A tryptophan in a loop near the start of the target's chain is the landmark of this site, its broad indole ring lying in a neighbourhood of leucines, prolines and charged side chains. The target is a polymerase nucleotidyl transferase domain-containing protein, possibly just one domain of it, and the binder is a nanobody of 114 residues.

Target sequence: MPVRSLNSSVLKWPDKEAAVLSLLEWTKEIVKNRDDIVKVGYFGSYARGDWGVGSDLDIIVIVKKSEIPFDKRSAEWDTEGISVPVDLLVYTEEEYENMKTSNSGFCRAIEKEVEWIYPY

Starting nanobody: DVQLQESGGGLVQAGGSLRLSCAASGSLSSYVFKGWWRQAPGKEREFVARISRSGSTLLADSVKGRFTISIDSAENTLALQMNRLKPEDTAVYYCFAIGANDYWGQGTQVTVSS

Folding the sequences together gives this model.
């Protein structure tokens, strides 16, 4: 049987999946131009499946290093390609590992529901 | 390349059940999404169900409560359990795997008679 290879954009997807797939395509584009992306994932209502009208897509990105303070990082990222409003968190690898080893309540909540889409 | 091969389709009376399987030549765990879509003659492709790398599932509203998607990691197969089938479920069903590259199989016919 011949193998079929198709771009995911040829399928009509439900709104939730379309939003997540736009994140995957956005991820493919950003990793073409940078080598400092460690992980990309989504969490919150989209990951839990309790998405409602007007829900933002909660995104977490792990980078190797950053000179930008945590609370200013999201403004440096262009998320225009993502088809829904976005809440973006950007951690360095060291910051995220420290949160995991310190058993942060926030990190536990993220780890409980996060769907990592990168690395592939 | 991953190769995807569907099986388990056939003719069934309304109210009946079928279980579709999708065998993969490469590890399904490496794909972000795996699932099923379908296409009836003269109609657009319709999303049916998907399961994520972490095991989270999503089903189309038209099949929710009737269909179940699962992965058997030991056999590296994706399954779609279809219960309480309706004539409207008649279509060719394709499995897919989405990741760095996207693949889908050749399809298996499901026909539901009244």
């Amino acid at each position: 049987m011949p193998v079929r290879s198709l771009n995911s954009s040829v399928l009509k997807w439900p709104d939730k999946e379309a939003a997540v797939l736009s994140l995957l395509e956005w991820t493919k584009e950003i990793v073409k131009n940078r080598d400092d992306i460690v992980k990309v994932g989504y969490f919150g209502s989209y990951a839990r499946g309790d998405w409602g009208v007007g829900s933002d897509l909660d995104i977490i990105v792990i980078v190797k290093k950053s000179e930008i303070p945590f609370d200013k990082r999201s403004a440096e990222w262009d998320t225009e390609g993502i088809s829904v409003p976005v809440d973006l968190l950007v951690y360095t690898e060291e910051e995220y590992e420290n949160m995991k080893t310190s058993n942060s309540g926030f990190c536990r909540a993220i780890e409980k529901e996060v769907e990592w889409i990168y690395p592939y | 390349d991953v190769q995807l091969q569907e099986s388990g389709g056939g003719l069934v009376q309304a109210g009946g059940s079928l279980r579709l399987s999708c065998a993969a030549s490469g590890s399904l765990s490496s794909y972000v999404f795996k699932g099923w879509w379908r296409q009836a003659p003269g109609k657009e492709r319709e999303f049916v169900a998907r399961i994520s790398r972490s095991g989270s599932t999503l089903l189309a509203d038209s099949v929710k409560g009737r269909f179940t998607i699962s992965i058997d990691s030991a056999e590296n197969t994706l399954a779609l359990q279809m219960n309480r089938l309706k004539p409207e479920d008649t279509a060719v069903y394709y499995c897919f795997a989405i990741g760095a590259n996207d693949y889908w199989g050749q399809g298996t016919q499901v026909t539901v008679s009244s």

Every structure here is computed, and every outcome is judged from those models, with nothing measured. Residues are numbered sequentially along each chain, not by an antibody scheme. Each mutant carries one substitution in the nanobody and is compared with the parent, meaning the best design so far. The first parent is the starting nanobody, which has no reliably modelled position on the target.

Is the CDR3 mutant Asp102Val predicted to be better than the parent, worse, or tied?

Result: Worse. A small, branched hydrocarbon replaces a carboxylate, removing a charge and a hydrogen bond acceptor. Neither nanobody docks convincingly, so no particular contact can be blamed.

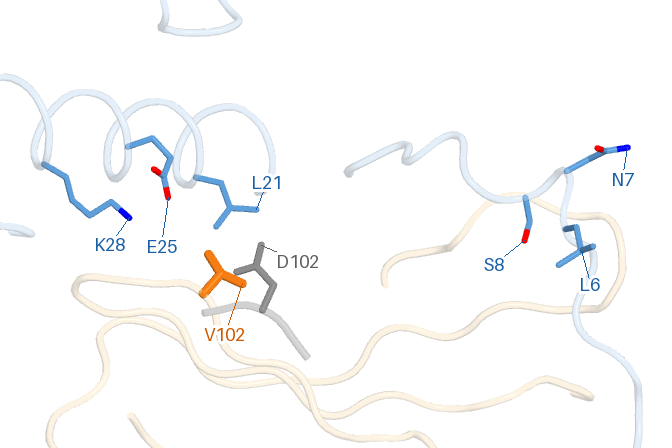
Asp102Val near target Leu6, Ser8 and Lys28, with the old side chain in grey, the new one in orange and target residues in blue. Dashes in these pictures mark polar contacts in a single prediction; the discussion ignores those that don't recur across predictions.

Will Ser54Asp, in CDR2, let the binder engage the target more strongly in the model?

Result: No, less strongly. The substitution puts a negative charge where a small, neutral hydroxyl sits. With both placements uncertain, the cause remains open.

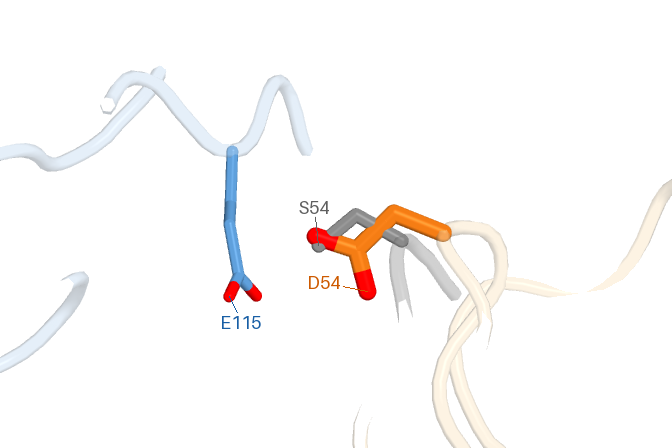
Ser54Asp beside target Glu115.

Compared with the parent, does Ser52Asn in CDR2 improve predicted binding?

Result: No, predicted binding declines. Asparagine keeps the position polar but needs more room than serine. The models are too uncertain to say whether that matters.

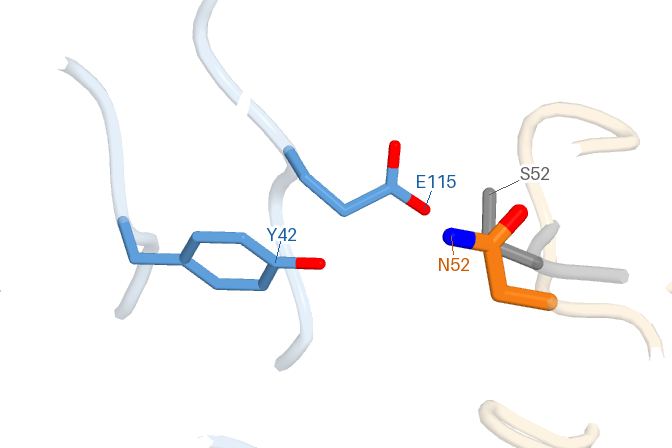
Ser52Asn with target Tyr42 and Glu115.

Is Phe33Thr, in CDR1, expected to enhance affinity, reduce it, or leave it alone?

Result: It is expected to reduce affinity. Threonine offers much less nonpolar surface than a phenyl ring, though there is no dependable interface in which to trace the loss.

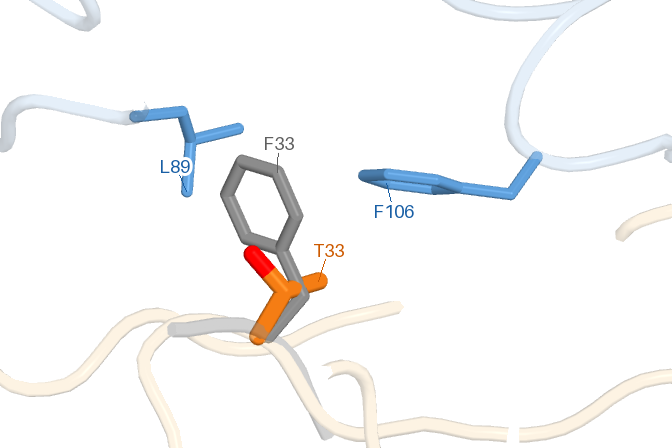
Phe33Thr near target Leu89 and Phe106, with the old binder laid onto the new pose.

How would Leu58Lys, in CDR2, change the modelled interaction?

Result: It would weaken it. A compact hydrophobic side chain becomes long, flexible and positively charged, and the nanobody still finds no clear seat on the target.

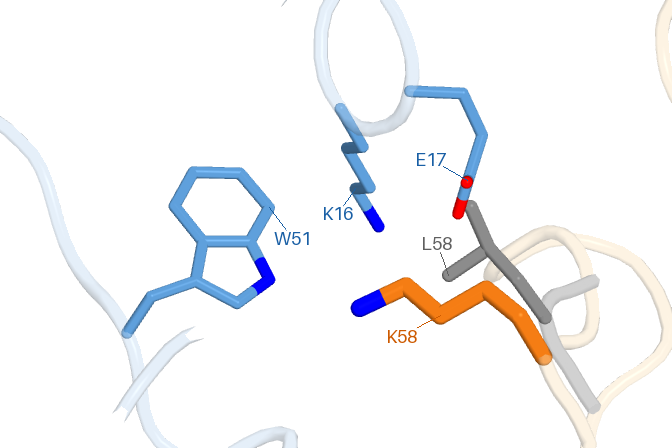
Leu58Lys with target Lys16, Glu17 and Trp51.

What is the computed verdict on Ser56Trp, in CDR2?

Result: Detrimental. Tryptophan brings a large, rigid ring system to the loop, but the added surface yields no trustworthy binding arrangement.

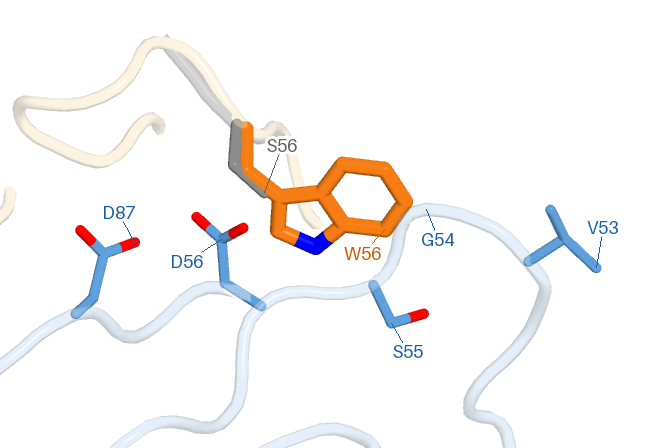
Ser56Trp near target Val53, Asp56 and Asp87, with the old binder laid onto the new pose.

Does the CDR1 mutant Phe33Lys rank as better, worse or a tie in the prediction?

Result: Worse. Lysine, like threonine, gives up the aromatic ring, and it also adds a charge that is costly to bury. Whether either effect applies cannot be read from such uncertain docking.

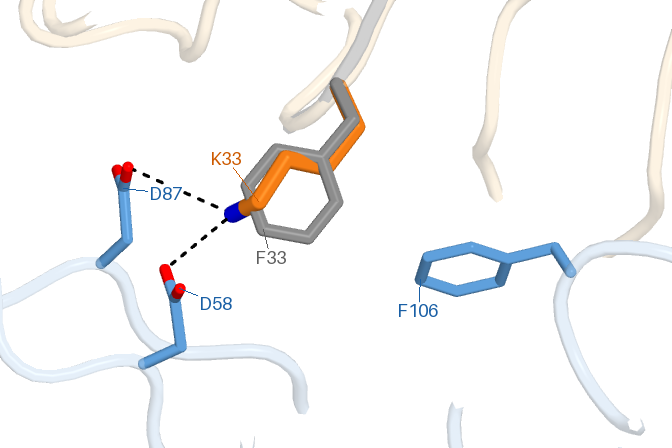
Phe33Lys near target Asp58, Asp87 and Phe106, with the old binder laid onto the new pose.

Is Arg53Asp, in CDR2, predicted to make the binder hold the target more strongly?

Result: No, less strongly. The substitution reverses the charge and exchanges a long hydrogen bond donor for a short acceptor. No reliable contacts are available to explain the decline.

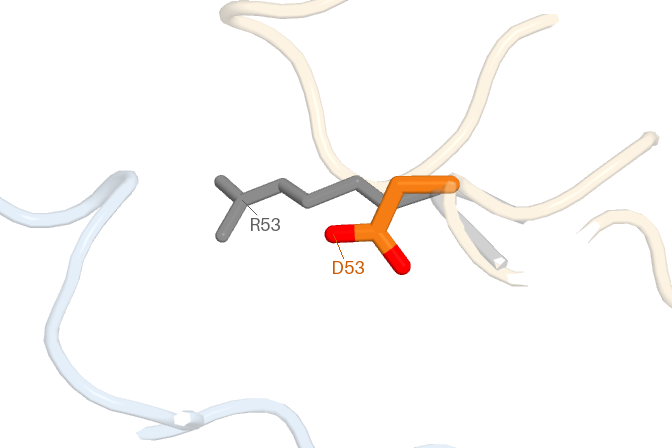
Arg53Asp with the old binder laid onto the new pose and no target residue close enough to be drawn.

Does the Ser52Tyr version of CDR2 improve on the parent's modelled binding?

Result: No, modelled binding declines. Tyrosine retains a hydroxyl but carries it at the far end of a ring. Both larger replacements for Ser52 fare worse, which may reflect limited room, although neither has a settled pose.

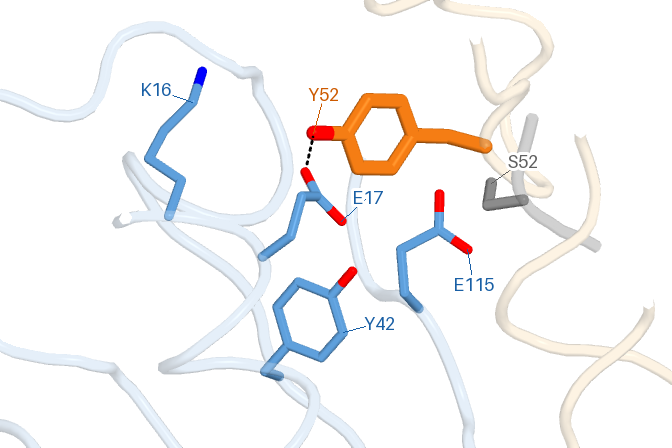
Ser52Tyr with target Lys16, Glu17, Tyr42 and Glu115.

How should Asp102Phe, in CDR3, be categorised by its predicted effect on affinity?

Result: Affinity-reducing, as predicted. An aromatic ring does not help here any more than valine does. Both remove the carboxylate, a possible common cause that these unresolved complexes cannot confirm.

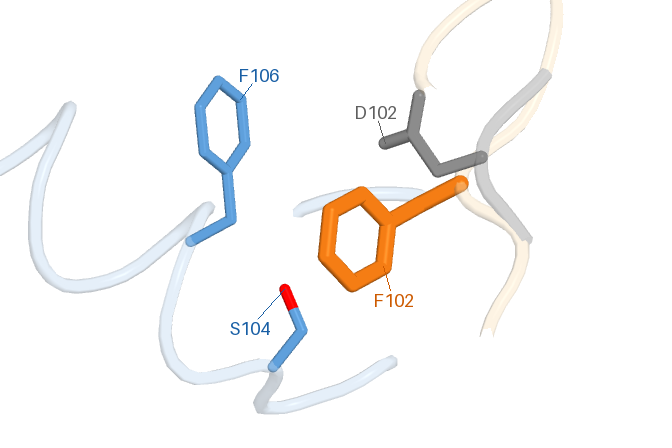
Asp102Phe near target Ser104 and Phe106, with the old binder laid onto the new pose.

What would Val32Glu, in CDR1, do to the computed interaction?

Result: It would weaken it. A small nonpolar side chain becomes an acid that needs water or a polar partner. Where the mutant sits on the target remains unclear.

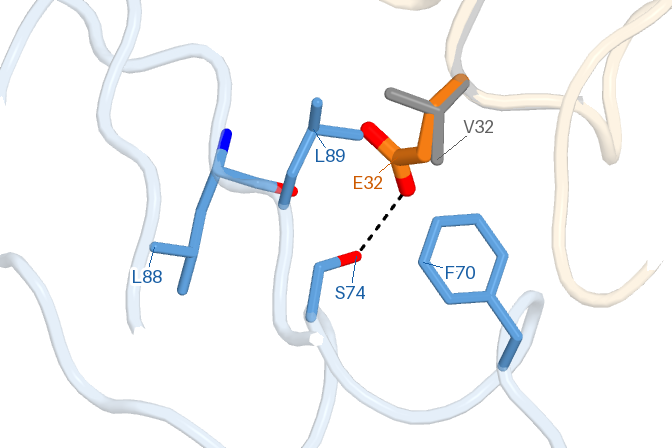
Val32Glu near target Phe70, Ser74, Leu88 and Leu89, with the old binder laid onto the new pose.

What verdict do the models give on Phe33Ser, in CDR1?

Result: Detrimental. Serine joins threonine and lysine in falling short of phenylalanine. The pattern suggests that the ring is useful, either for packing or for shaping the loop, but none of these mutants is placed firmly enough to tell.

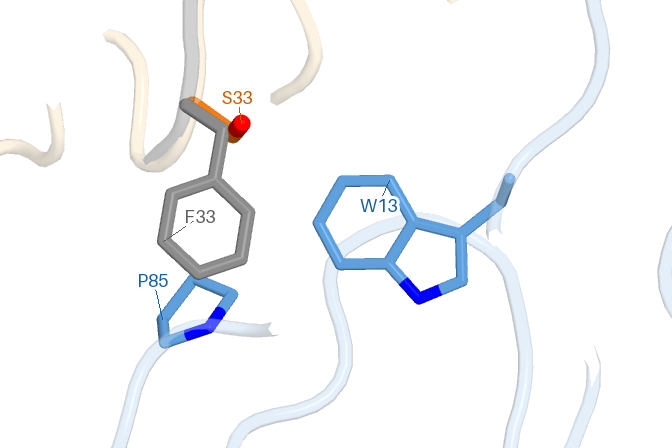
Phe33Ser near target Trp13 and Pro85, with the old binder laid onto the new pose.

Better, worse or tied: where is the CDR2 mutant Ser54Thr predicted to fall?

Result: Worse. Threonine keeps the hydroxyl and adds only a methyl branch. The docking is again too doubtful to explain the effect, and the starting nanobody remains the parent.

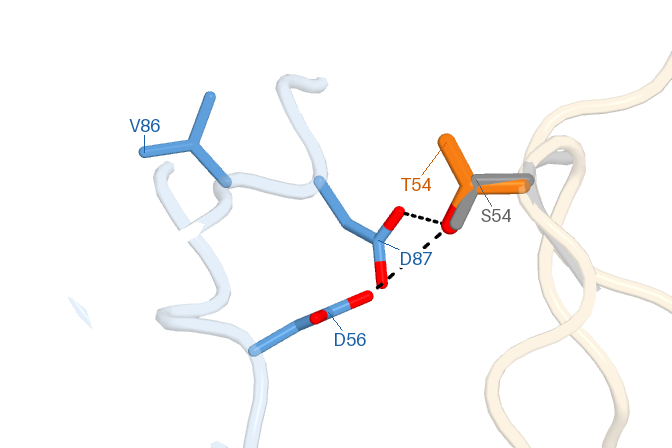
Ser54Thr near target Asp56, Val86 and Asp87, with the old binder laid onto the new pose.

Will Ala100Glu, in CDR3, give stronger predicted engagement of the target?

Result: Yes, far stronger. The nanobody now adopts a well-defined pose, in which its Glu100 rests against target Tyr120 and makes a hydrogen bond through its backbone to target Lys28.

Glutamate reaches further than alanine, which plausibly allows the contact with the tyrosine. A negative charge may also suit the surroundings of Lys28, but the model shows no salt bridge between them. These local contacts may be only part of the reason the whole complex settles. Ala100Glu is carried forward, and this mutant becomes the parent.

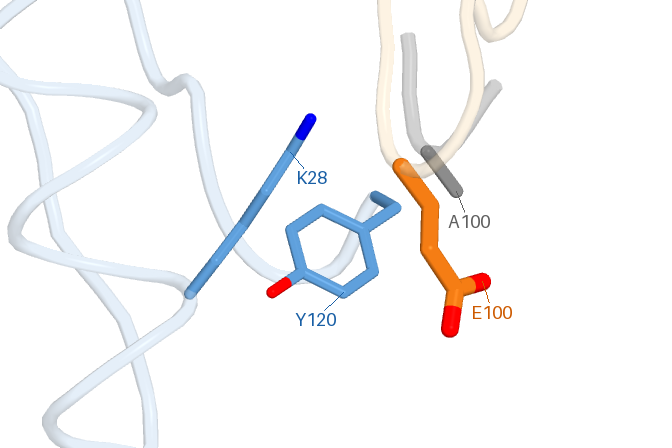
Ala100Glu with target Lys28 and Tyr120.

Relative to the parent, does Ser54Asn in CDR2 improve computed binding?

Result: No, computed binding is on a par. The parent's Ser54 forms a hydrogen bond with Glu115, on a strand of the target. Asn54 instead bonds to the backbone of neighbouring target Val114 and lies against Glu115, while binder Asp102 picks up a contact with target Leu6.

One hydrogen bond replaces another, which probably accounts for the even outcome. Being polar is no guarantee here, since aspartate and threonine both do worse in the starting nanobody. The parent keeps Ser54.

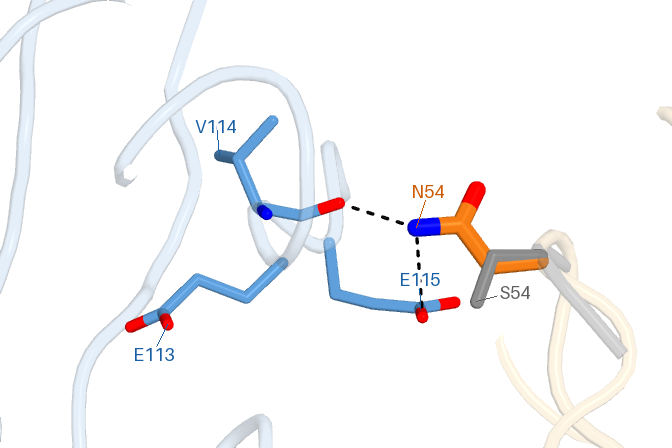
Ser54Asn with target Glu113, Val114 and Glu115.

Would Ser56Leu, in CDR2, be predicted to raise affinity, lower it, or be neutral?

Result: It is predicted to lower affinity. Ser56 only grazes target Glu115, whereas Leu56 presses against it, and binder Ile98 gains a contact with target Leu21. However, binder Val32 loses target Leu24, binder Phe33 loses target Glu17, and the framework's Trp37 loses target Trp13.

Leucine has no way to pair with a carboxylate, and the distant losses suggest that the nanobody shifts to accommodate it. Closer contact at one position seems to cost packing elsewhere. The substitution is not kept.

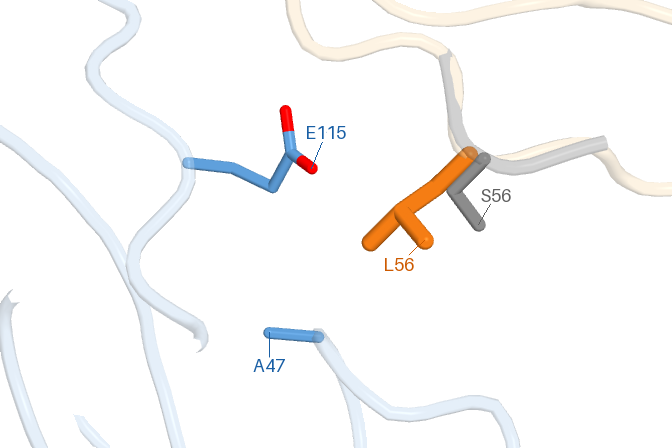
Ser56Leu with target Ala47 and Glu115.

How would the modelled interaction respond to Arg50Tyr, in CDR2?

Result: It would weaken greatly. Arg50 lies against Glu17, on a target helix, and forms a salt bridge with it, despite being close to the like charge of target Lys16. Tyr50 still touches Glu17 and removes the repulsion, but it cannot make the salt bridge.

Binder Ser56 gains a hydrogen bond to target Glu115, while binder Val32, Phe33 and Leu58 lose their contacts with target Leu24, Glu17 and Pro14, respectively. The likely reading is that the charge pair helps hold the nanobody in register and is worth more than relief from the nearby lysine. Arg50 stays.

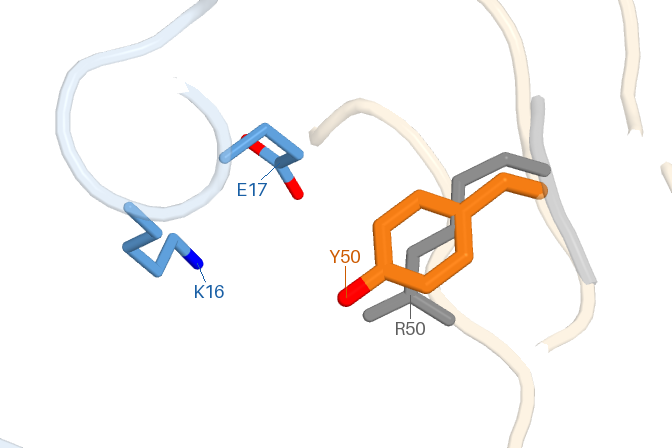
Arg50Tyr with target Lys16 and Glu17.

What is the predicted verdict on Ser56Arg, in CDR2?

Result: Highly beneficial. Where serine scarcely reaches target Glu115, Arg56 forms a salt bridge with it. The arginine also hydrogen bonds to the backbone of target Ala47, Lys112 and Glu113, and nestles against Ala47 and Glu113.

An acidic side chain surrounded by backbone carbonyls is a natural partner for a guanidinium group, which is positive and donates hydrogen bonds in several directions. Size alone is an unlikely explanation, because leucine does worse in the same parent and tryptophan does worse in the starting nanobody. Ser56Arg is carried forward, joining Ala100Glu in the new parent.

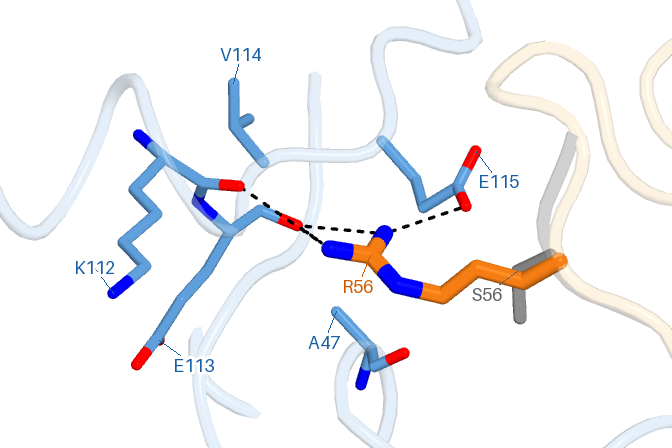
Ser56Arg with target Ala47, Lys112, Glu113, Val114 and Glu115.

Should the CDR2 mutant Leu58Phe be tagged better, worse or a tie for predicted binding?

Result: A tie. Leu58 sits against Pro14, in a target loop. Phe58 preserves that contact and extends to target Glu17, but a ring beside a charged residue apparently adds little. Either hydrophobic side chain seems able to cover the proline, whereas lysine does worse in the starting nanobody. The parent keeps Leu58.

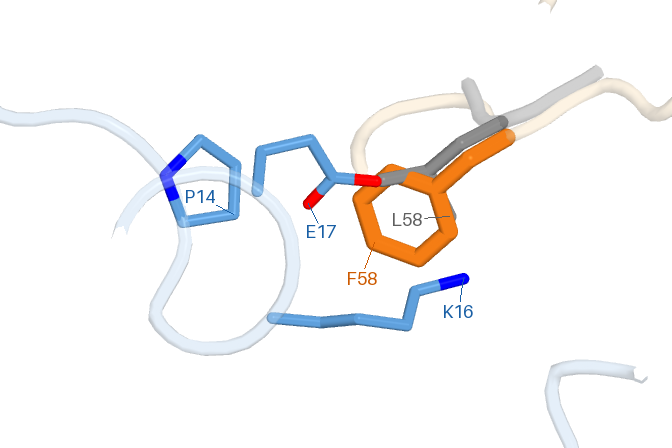
Leu58Phe with target Pro14, Lys16 and Glu17.

The best design overall is Ser56Arg/Ala100Glu, which has a confidently modelled interface and is predicted to bind far better than the starting nanobody.

Final nanobody: DVQLQESGGGLVQAGGSLRLSCAASGSLSSYVFKGWWRQAPGKEREFVARISRSGRTLLADSVKGRFTISIDSAENTLALQMNRLKPEDTAVYYCFAIGENDYWGQGTQVTVSS

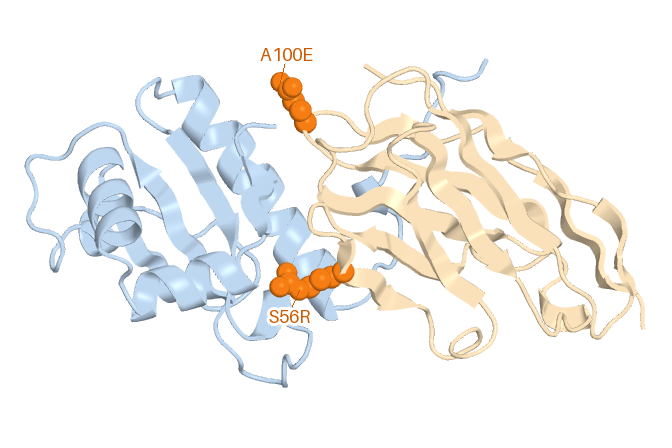
The final complex, with the target in pale blue, the binder in pale orange and the Ser56Arg/Ala100Glu side chains as orange spheres.

For this target, the predictions favour a broad nonpolar contact supported by specific polar anchors. Target Trp13 is surrounded by binder Trp37, Phe47, Phe96 and Ile98, while the framework's Arg45 and Trp104 cover target Leu6 and Leu11. These binder positions are not varied, so their importance is inferred from the model alone. In CDR1, Val32 meets target Leu24 and Ile117, and Phe33 meets target Glu17, Val20 and Leu21, making hydrophobic side chains the apparent fit. Position 58 accepts leucine or phenylalanine over target Pro14.

The clearest preferences in the binder are for arginine at 50, paired with target Glu17; arginine at 56, paired with target Glu115 and the nearby backbone; and glutamate at 100, beside target Lys28 and Tyr120. Small polar side chains suit the rest of the approach to Glu115, with serine at 52 and serine or asparagine at 54. Binder Arg53 adds hydrogen bonds to the backbone of target Trp116 and Pro119, and binder Asp102 bonds to target Ser8.

The predictions argue against giving up the positive charge at 50 or placing a hydrophobic side chain at 56. More tentatively, because those comparisons lack a reliable pose, they disfavour polar or charged replacements at 32, 33 and 58, larger residues at 52, aspartate at 53 or 54, threonine at 54, and nonpolar residues at 102.